# Mutating a nanobody against the CheA histidine kinase

Target, CheA from Halobacteria (possibly a single domain): MGLKVDVRKLDLFNQMAKEGSGTVAENLGQLTGLDATVRTSQINFLDIEDVKTHIGDDKGVGIYVELNEPPYGYVLFLLEPADSKQMASAMMGGMGEPSEGEGFSDMERSAMQEIGNIMTSAFIDGWANVLETTIDMGTPNFVFGPADGIIDEMGGWPDSDLVFVVDSRITVDDGDLGMTVYTFPELEDLVALIQDIDLDTDVAKDTEASDILD

Starting nanobody: EVQLVESGGGVVQPGGSLRLSCAASGFIDGVISMYWYRQAAGIERELIASIFKDGATIYADSVKGRFTISRDNSENTMYLQMNSLRAEDTGLYYCVKYGRSRSGGGGIRARLHWGQGTLVTVSS

In silico complex, binder last:
Amino acid sequence: MGLKVDVRKLDLFNQMAKEGSGTVAENLGQLTGLDATVRTSQINFLDIEDVKTHIGDDKGVGIYVELNEPPYGYVLFLLEPADSKQMASAMMGGMGEPSEGEGFSDMERSAMQEIGNIMTSAFIDGWANVLETTIDMGTPNFVFGPADGIIDEMGGWPDSDLVFVVDSRITVDDGDLGMTVYTFPELEDLVALIQDIDLDTDVAKDTEASDILD
Amino acid sequence: EVQLVESGGGVVQPGGSLRLSCAASGFIDGVISMYWYRQAAGIERELIASIFKDGATIYADSVKGRFTISRDNSENTMYLQMNSLRAEDTGLYYCVKYGRSRSGGGGIRARLHWGQGTLVTVSS
């Protein structure tokens, strides 16, 4: 049994990822003074083990949030620890040196939590505008540890082999810093939302869709 | 309509105290994160105090121990209590809020909003 997605709606998924990531980059630039840019977003259907293999097990910083309304699922921002410490310092206006060692100080965790609130709200507001709705989300979680373990901590992955994944890369200061945004919406709930949207594009008007996925 | 209205600025002698207020309205969700910036003549704006969504506070070294940022339980008002004021604290003080508002096109956008500023003058 396959999930059916109108071909015209696949372009809408791309718009959501671009709008969300672009809003994150804009807000980061305003708040930190860092020059942020977005590369092209990608849409994938992957099993969760392939996601974990791609992410790897090097230590990373995850900031993730669960969505409390359709499309549900998760948004994860994944950073290298050194990049995370630099961003935390920028959020604090440069008012302290990054802490020594591998761990994060309480203030660095709070700064990254604040950055997480900003990034997740900006990303989701970009989605909500495309979907013509509002989307409530939980409080972001800060996790430091092996990157693939962050995926396990999020939990709730389906017994089926495939998850719907949208990933975007955000770079800062000409690539000196970076993060990857992964989104894991519940695909059926996302499809239901976008079926109610009046598509006003030439591609959408000219496309007759029957079956897109099995 | 989004509004940030600062008040409480004025003239005070060194060693004195002032309390600044910032009333926020027109945002779609409650006050999440708020900041105080100041600008002395001829100098770039500087971030002096922050209060994050989780309630954590951060202060510039120049004001730490003398200034306290807080917010009202109503979630609509932020304060900056300024004690032991010095001549170098003179400047224009801005309230800044990150929050969601409805754009002119009907969409919702989270962004920074700036107040007009309130002047603090510390002189004998």

The target site is largely helical. It combines nonpolar residues (L31, M91, M92, M107, I118) with polar ones (N27, N117, S121) and acids (E114, D125), and the nanobody reaches it with all three binding loops, CDR1 to CDR3. Residues are numbered sequentially along each chain, not by an antibody scheme.

All structures and binding effects here are computed, and no binder is made or measured. Each mutant is built on the template, the best design so far, and compared with it. Mutations always refer to the binder.

## 1. R100L

What happens when a CDR3 arginine becomes leucine?

Result: Predicted affinity decreases sharply, and the template stays. Binder R100 packs against target D125 and forms a salt bridge with it. The mutant cannot be placed reliably, so its contacts are unknown, but losing a positive charge beside an acidic surface is a plausible cause.

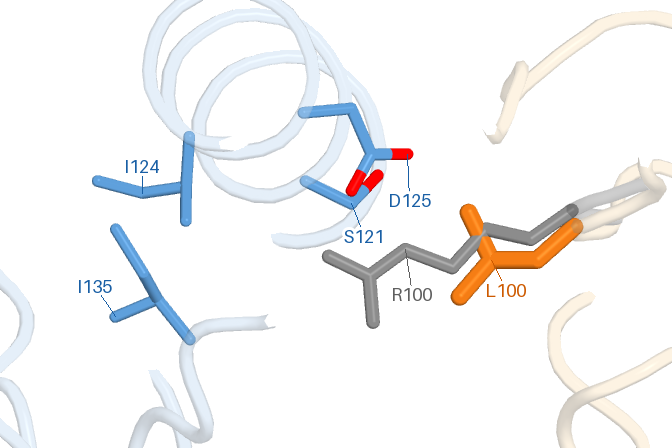
R100L overlaid on the template pose, with the old side chain gray, the new one orange, and target S121, I124, D125 and I135 blue. Here and below, any dashes link polar atoms that lie close in one sampled model; the discussion ignores those that don't recur across predictions.

## 2. F52W

What does a larger aromatic ring do in CDR2?

Result: The mutant is predicted to bind better and becomes the template. Tryptophan keeps phenylalanine's contacts with target M91, S110, A111 and E114 and adds M92, while binder A110 now touches target S121. The broader ring probably covers this methionine-rich patch more fully.

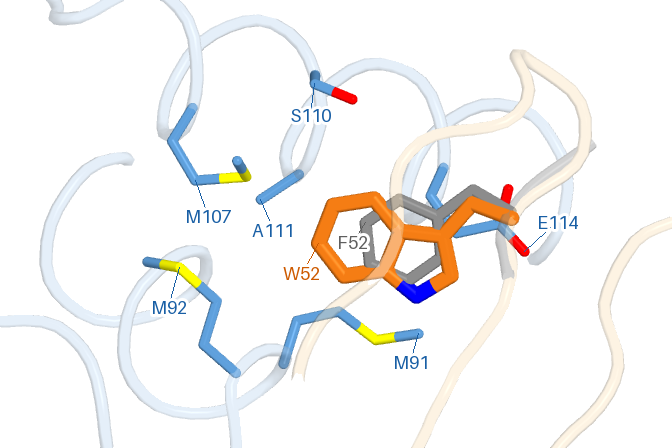
F52W beside target M91, M92, S110, A111 and E114.

## 3. Y35D+Y98I+R109H

How do one CDR1 mutation and two in CDR3 act together?

Result: Predicted binding is reduced, and none is kept. Binder D35 gives up tyrosine's packing against target L31 and M91 and puts a negative charge near target E114. Binder I98 still touches target I118 but lacks tyrosine's hydrogen bonds, and H109 trades a contact with target T23 for hydrogen bonds to E19 and N129. The pose shifts. Charge repulsion may contribute, though the three effects cannot be separated.

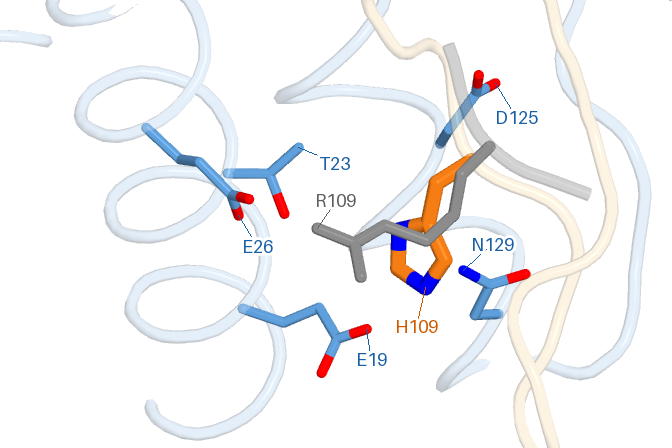
R109H beside target E19, T23 and N129.

## 4. W52F+G106R+I108S

What if phenylalanine returns to CDR2 alongside two CDR3 mutations?

Result: This is expected to be a weaker binder, so the template stands. Binder F52 no longer reaches target M92. Neither R106 nor S108 of the binder makes a lasting contact, and their predecessors make little or none. The smaller ring is the likeliest cause, since mutant 2 isolates that difference.

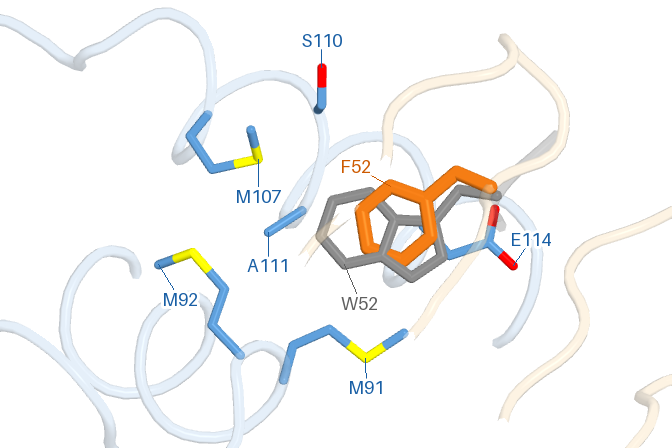
W52F beside target M91, M92, S110 and E114.

## 5. Y35L

How does leucine compare with tyrosine in CDR1?

Result: The mutation is predicted to be harmful and is dropped. Tyrosine rests against target L31 and M91, whereas leucine touches only E114. The binder shifts, and its W52 loses target M91, M92 and S110. The tyrosine ring may help seat the neighboring loop in a way a smaller nonpolar group cannot.

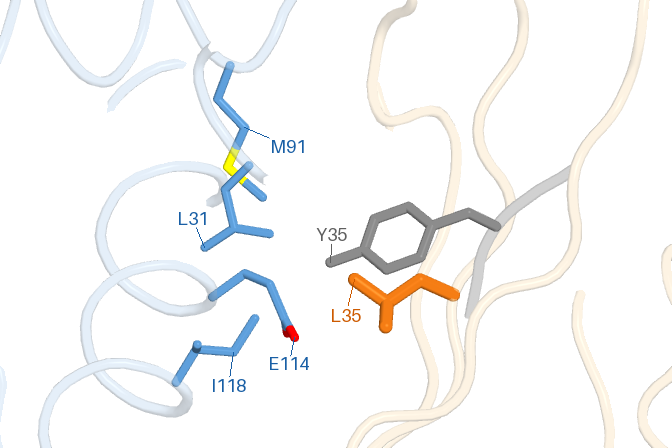
Y35L beside target L31, M91, E114 and I118.

## 6. Y98F

What follows from removing a hydroxyl in CDR3?

Result: Predicted affinity increases, and F98 enters the template. Tyrosine's hydrogen bonds to target N27, S121 and the I118 backbone disappear, while the ring packs against all three residues. Binder R111 also gains a salt bridge to target E26. A buried hydroxyl must shed its water, and here its hydrogen bonds may not repay that cost.

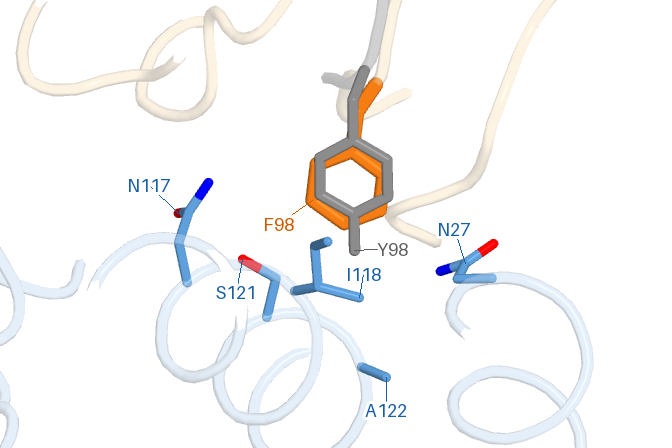
Y98F beside target N27, I118 and S121.

## 7. I58D

What does an acid do in place of a CDR2 isoleucine?

Result: The mutant is predicted to bind worse and is set aside. Isoleucine lies against target M92 and M107. Aspartate loses that packing and, in a shifted pose, sits near the like-charged target E114, which loses its hydrogen bond to binder S33. Repulsion and lost nonpolar contact probably both count.

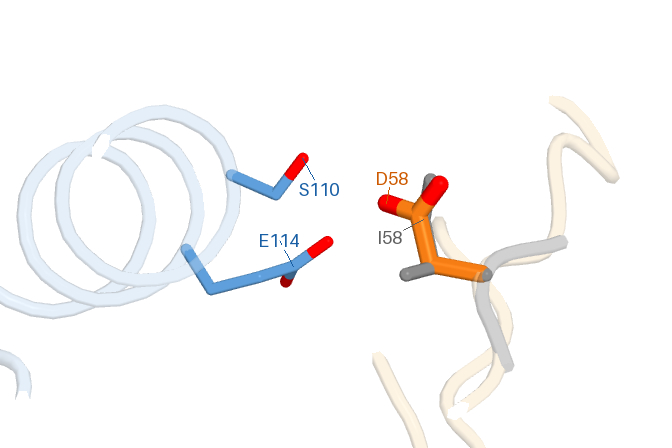
I58D near target S110 and E114, with the old binder overlaid on the new pose.

## 8. I28T+K53L+F98I

What comes of one mutation in each CDR?

Result: Predicted binding is improved, and all three are carried forward. Binder position 28 has no stable contact before or after. Binder L53 keeps lysine's backbone hydrogen bond to target E114 and its packing against N117, and adds Q113 and P140. Binder I98 keeps target I118 but exchanges N27 and S121 for L31.

The pose shifts, so binder S33 hydrogen-bonds to target N117 and framework Y37 meets target L31, while binder R100 loses its salt bridge to target D125. A better nonpolar fit may explain the gain, but no single mutation can take the credit.

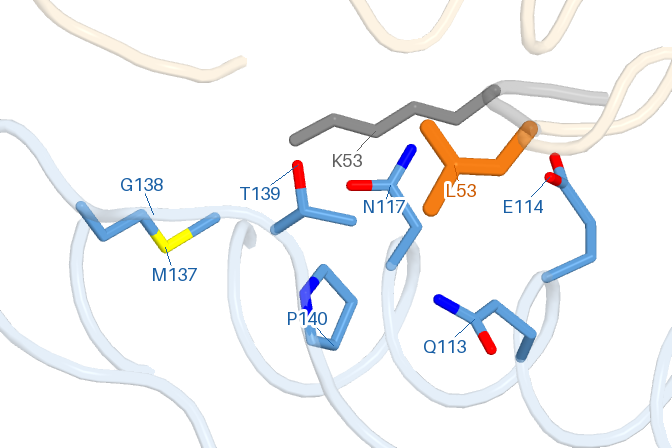
K53L beside target Q113, E114, N117 and P140.

## 9. I58L

Does side-chain branching matter at this CDR2 position?

Result: Predicted binding is essentially unchanged, and the template keeps I58. Both isomers touch target M92 and M107, although the pose moves and contacts elsewhere are exchanged. Taken with I58D, this suggests that nonpolar character matters more here than exact shape.

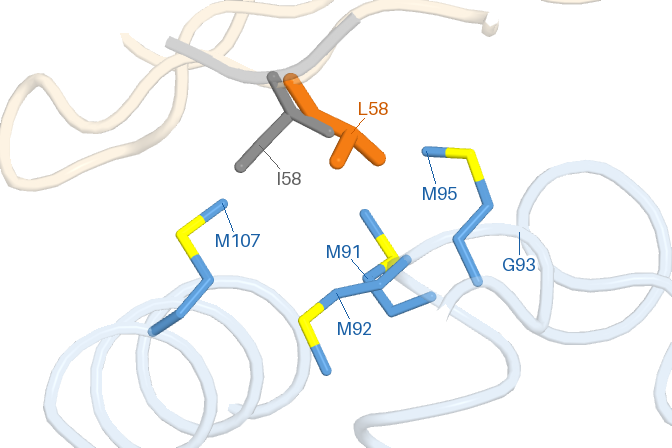
I58L beside target M91, M92, M95 and M107.

## 10. R109F

What happens when an aromatic ring replaces a CDR3 arginine?

Result: Predicted affinity decreases, so R109 stays. The arginine forms a salt bridge with target D125, hydrogen-bonds to its backbone and to N129, and packs against A128 and T134. Phenylalanine only grazes D125. Its inability to supply either charge or side-chain hydrogen bonds likely explains the loss.

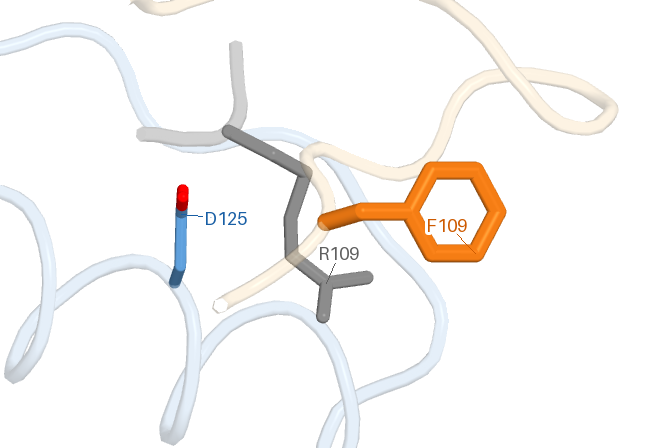
R109F near target D125, with the old binder overlaid on the new pose.

## 11. T57I

How does isoleucine compare with threonine in CDR2?

Result: The mutation is predicted to be helpful and joins the template. Neither residue makes a persistent contact with the target, so the contacts do not explain the gain.

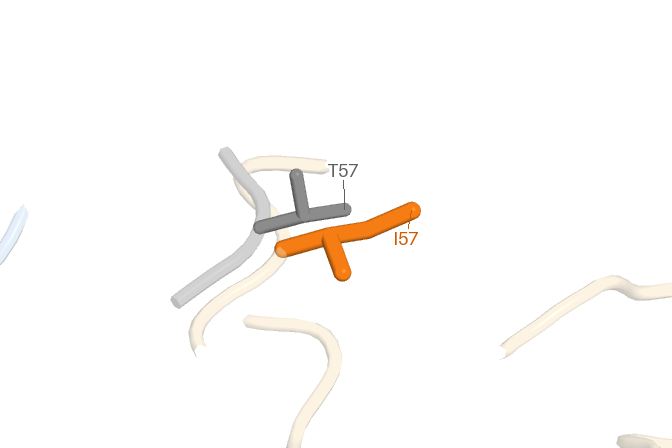
T57I, with no target residue close enough to draw.

## 12. L112Y

What does tyrosine do near the end of CDR3?

Result: This is expected to be a much weaker binder and is not kept. Leucine packs against target N27 and L31. Tyrosine retains both, adding Q30 and a hydrogen bond to the N27 backbone. However, the pose shifts, and binder Y37 and R100 lose hydrogen bonds to the backbones of target L31 and M137, respectively. The extra bulk seems to gain local contacts at the expense of the wider interface.

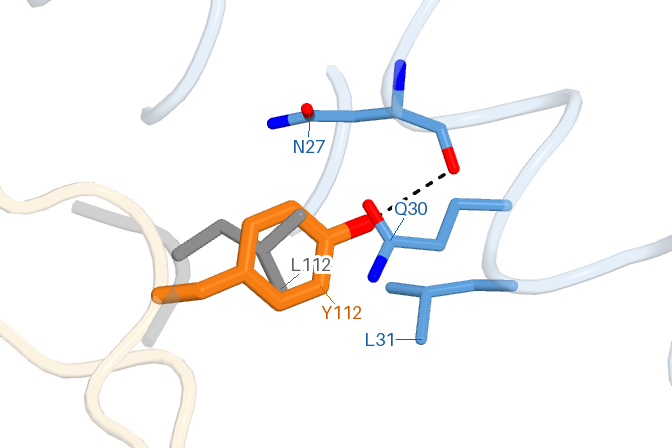
L112Y beside target N27, Q30 and L31.

## 13. W52P

What if the CDR2 tryptophan becomes proline?

Result: Predicted binding is greatly reduced, and W52 remains. Tryptophan spans target M91, M107, S110, A111 and E114, while the mutant has no dependable pose to inspect. Proline removes most of that packing surface and may also distort the loop backbone.

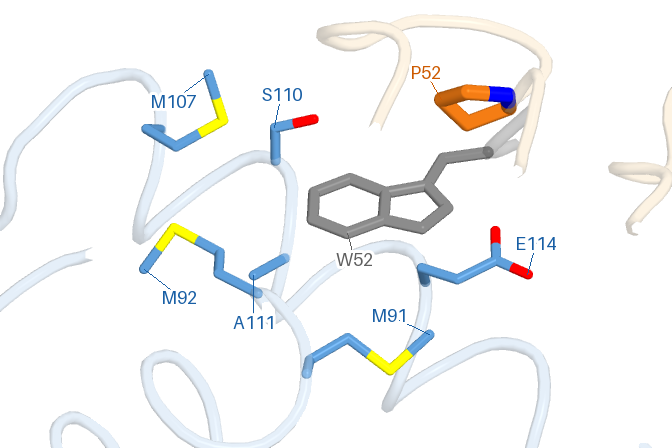
W52P overlaid on the template pose, beside target M91, M107, S110, A111 and E114.

## 14. I98S

How does a small polar residue fare at this CDR3 position?

Result: The mutation is predicted to be very harmful, and the template stands. Isoleucine contacts target L31, N117 and I118, but serine merely brushes I118. Binder Y37 also loses target L31, and binder S33 its hydrogen bond to target N117. Serine probably leaves a largely nonpolar space unfilled.

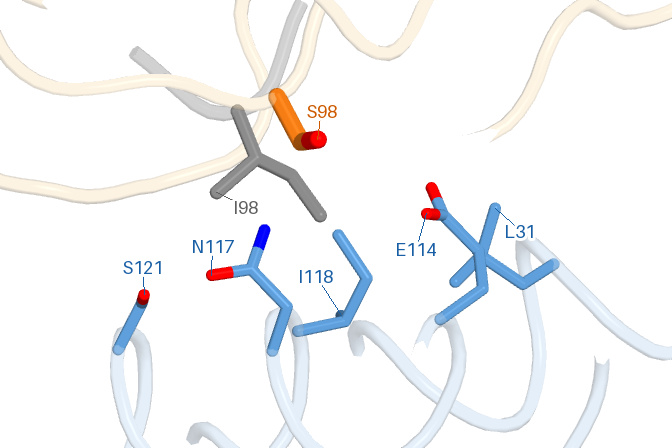
I98S beside target L31, N117 and I118.

## 15. I108Q

What does glutamine do in place of another CDR3 isoleucine?

Result: It is predicted to be harmless but brings no clear gain, so I108 stays. Isoleucine touches target D136, whereas glutamine finds no steady partner. That contact appears to contribute little.

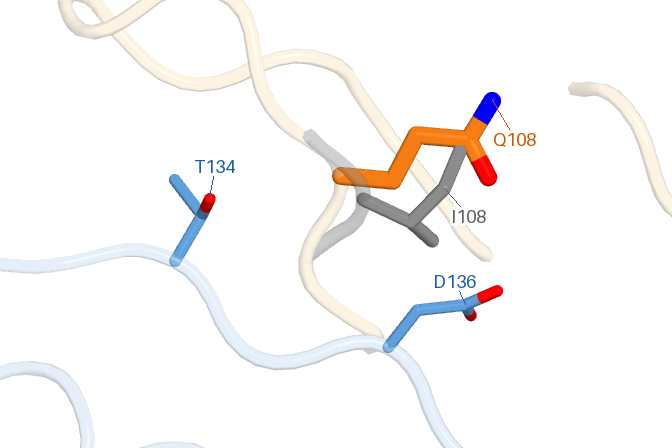
I108Q near target T134 and D136.

## 16. I98Y

What happens when the starting tyrosine returns to CDR3?

Result: The mutant is predicted to bind far worse and is dropped. Tyrosine regains hydrogen bonds to target S121 and the I118 backbone but lacks isoleucine's contact with L31. Binder Y35 loses its packing against target M91 and E114, and binder S33 its bond to target N117. The large, polar-tipped ring apparently disturbs its neighbors, consistent with a preference for nonpolar residues here.

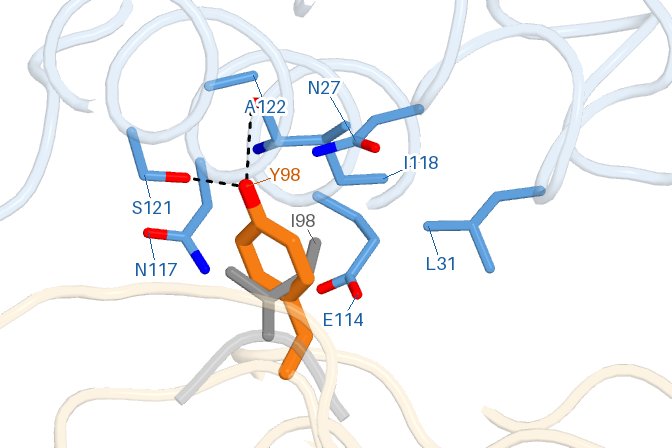
I98Y beside target L31, N117, I118 and S121.

## The final design

The best design is mutant 11, which carries I28T+F52W+K53L+T57I+Y98I relative to the start. It is predicted to bind far better than the starting nanobody, and its interface is modelled with confidence.

Final sequence: EVQLVESGGGVVQPGGSLRLSCAASGFTDGVISMYWYRQAAGIERELIASIWLDGAIIYADSVKGRFTISRDNSENTMYLQMNSLRAEDTGLYYCVKIGRSRSGGGGIRARLHWGQGTLVTVSS

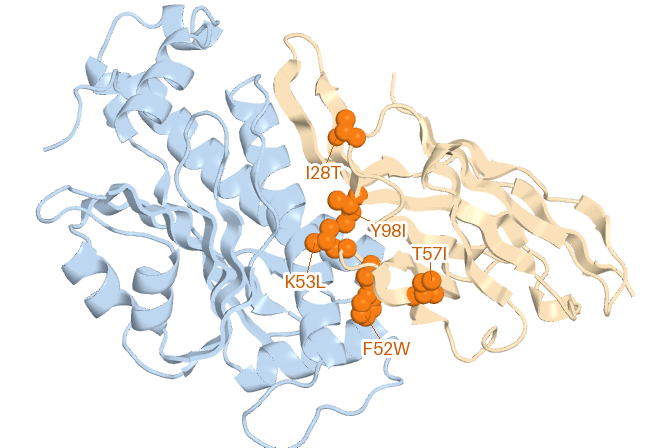
The final complex, with the target pale blue, the binder pale orange, and side chains that differ from the start as orange spheres.

## What this target wants from a binder

The predictions favor a closely fitted, mostly nonpolar core. On the binder, that means tryptophan at 52 over target M91, M107 and A111, tyrosine at 35 against target L31 and M91, and isoleucine or leucine at 58 beside target M107. Binder position 98 suits a nonpolar residue against target I118, with isoleucine well ahead of serine or tyrosine in the final setting. Leucine suits 112, and also fits 53, though it is tested there only in combination.

Around this core, they favor partners for the target's acids. Binder S33 and Y35 hydrogen-bond to target E114, binder R100 pairs with target D136, and binder R109 and R111 pair with target D125.

The predictions argue against acids near target E114, nonpolar replacements for binder R100 or R109, proline at 52 and tyrosine at 112. An added hydrogen bond is not favored when it comes at the cost of the surrounding fit.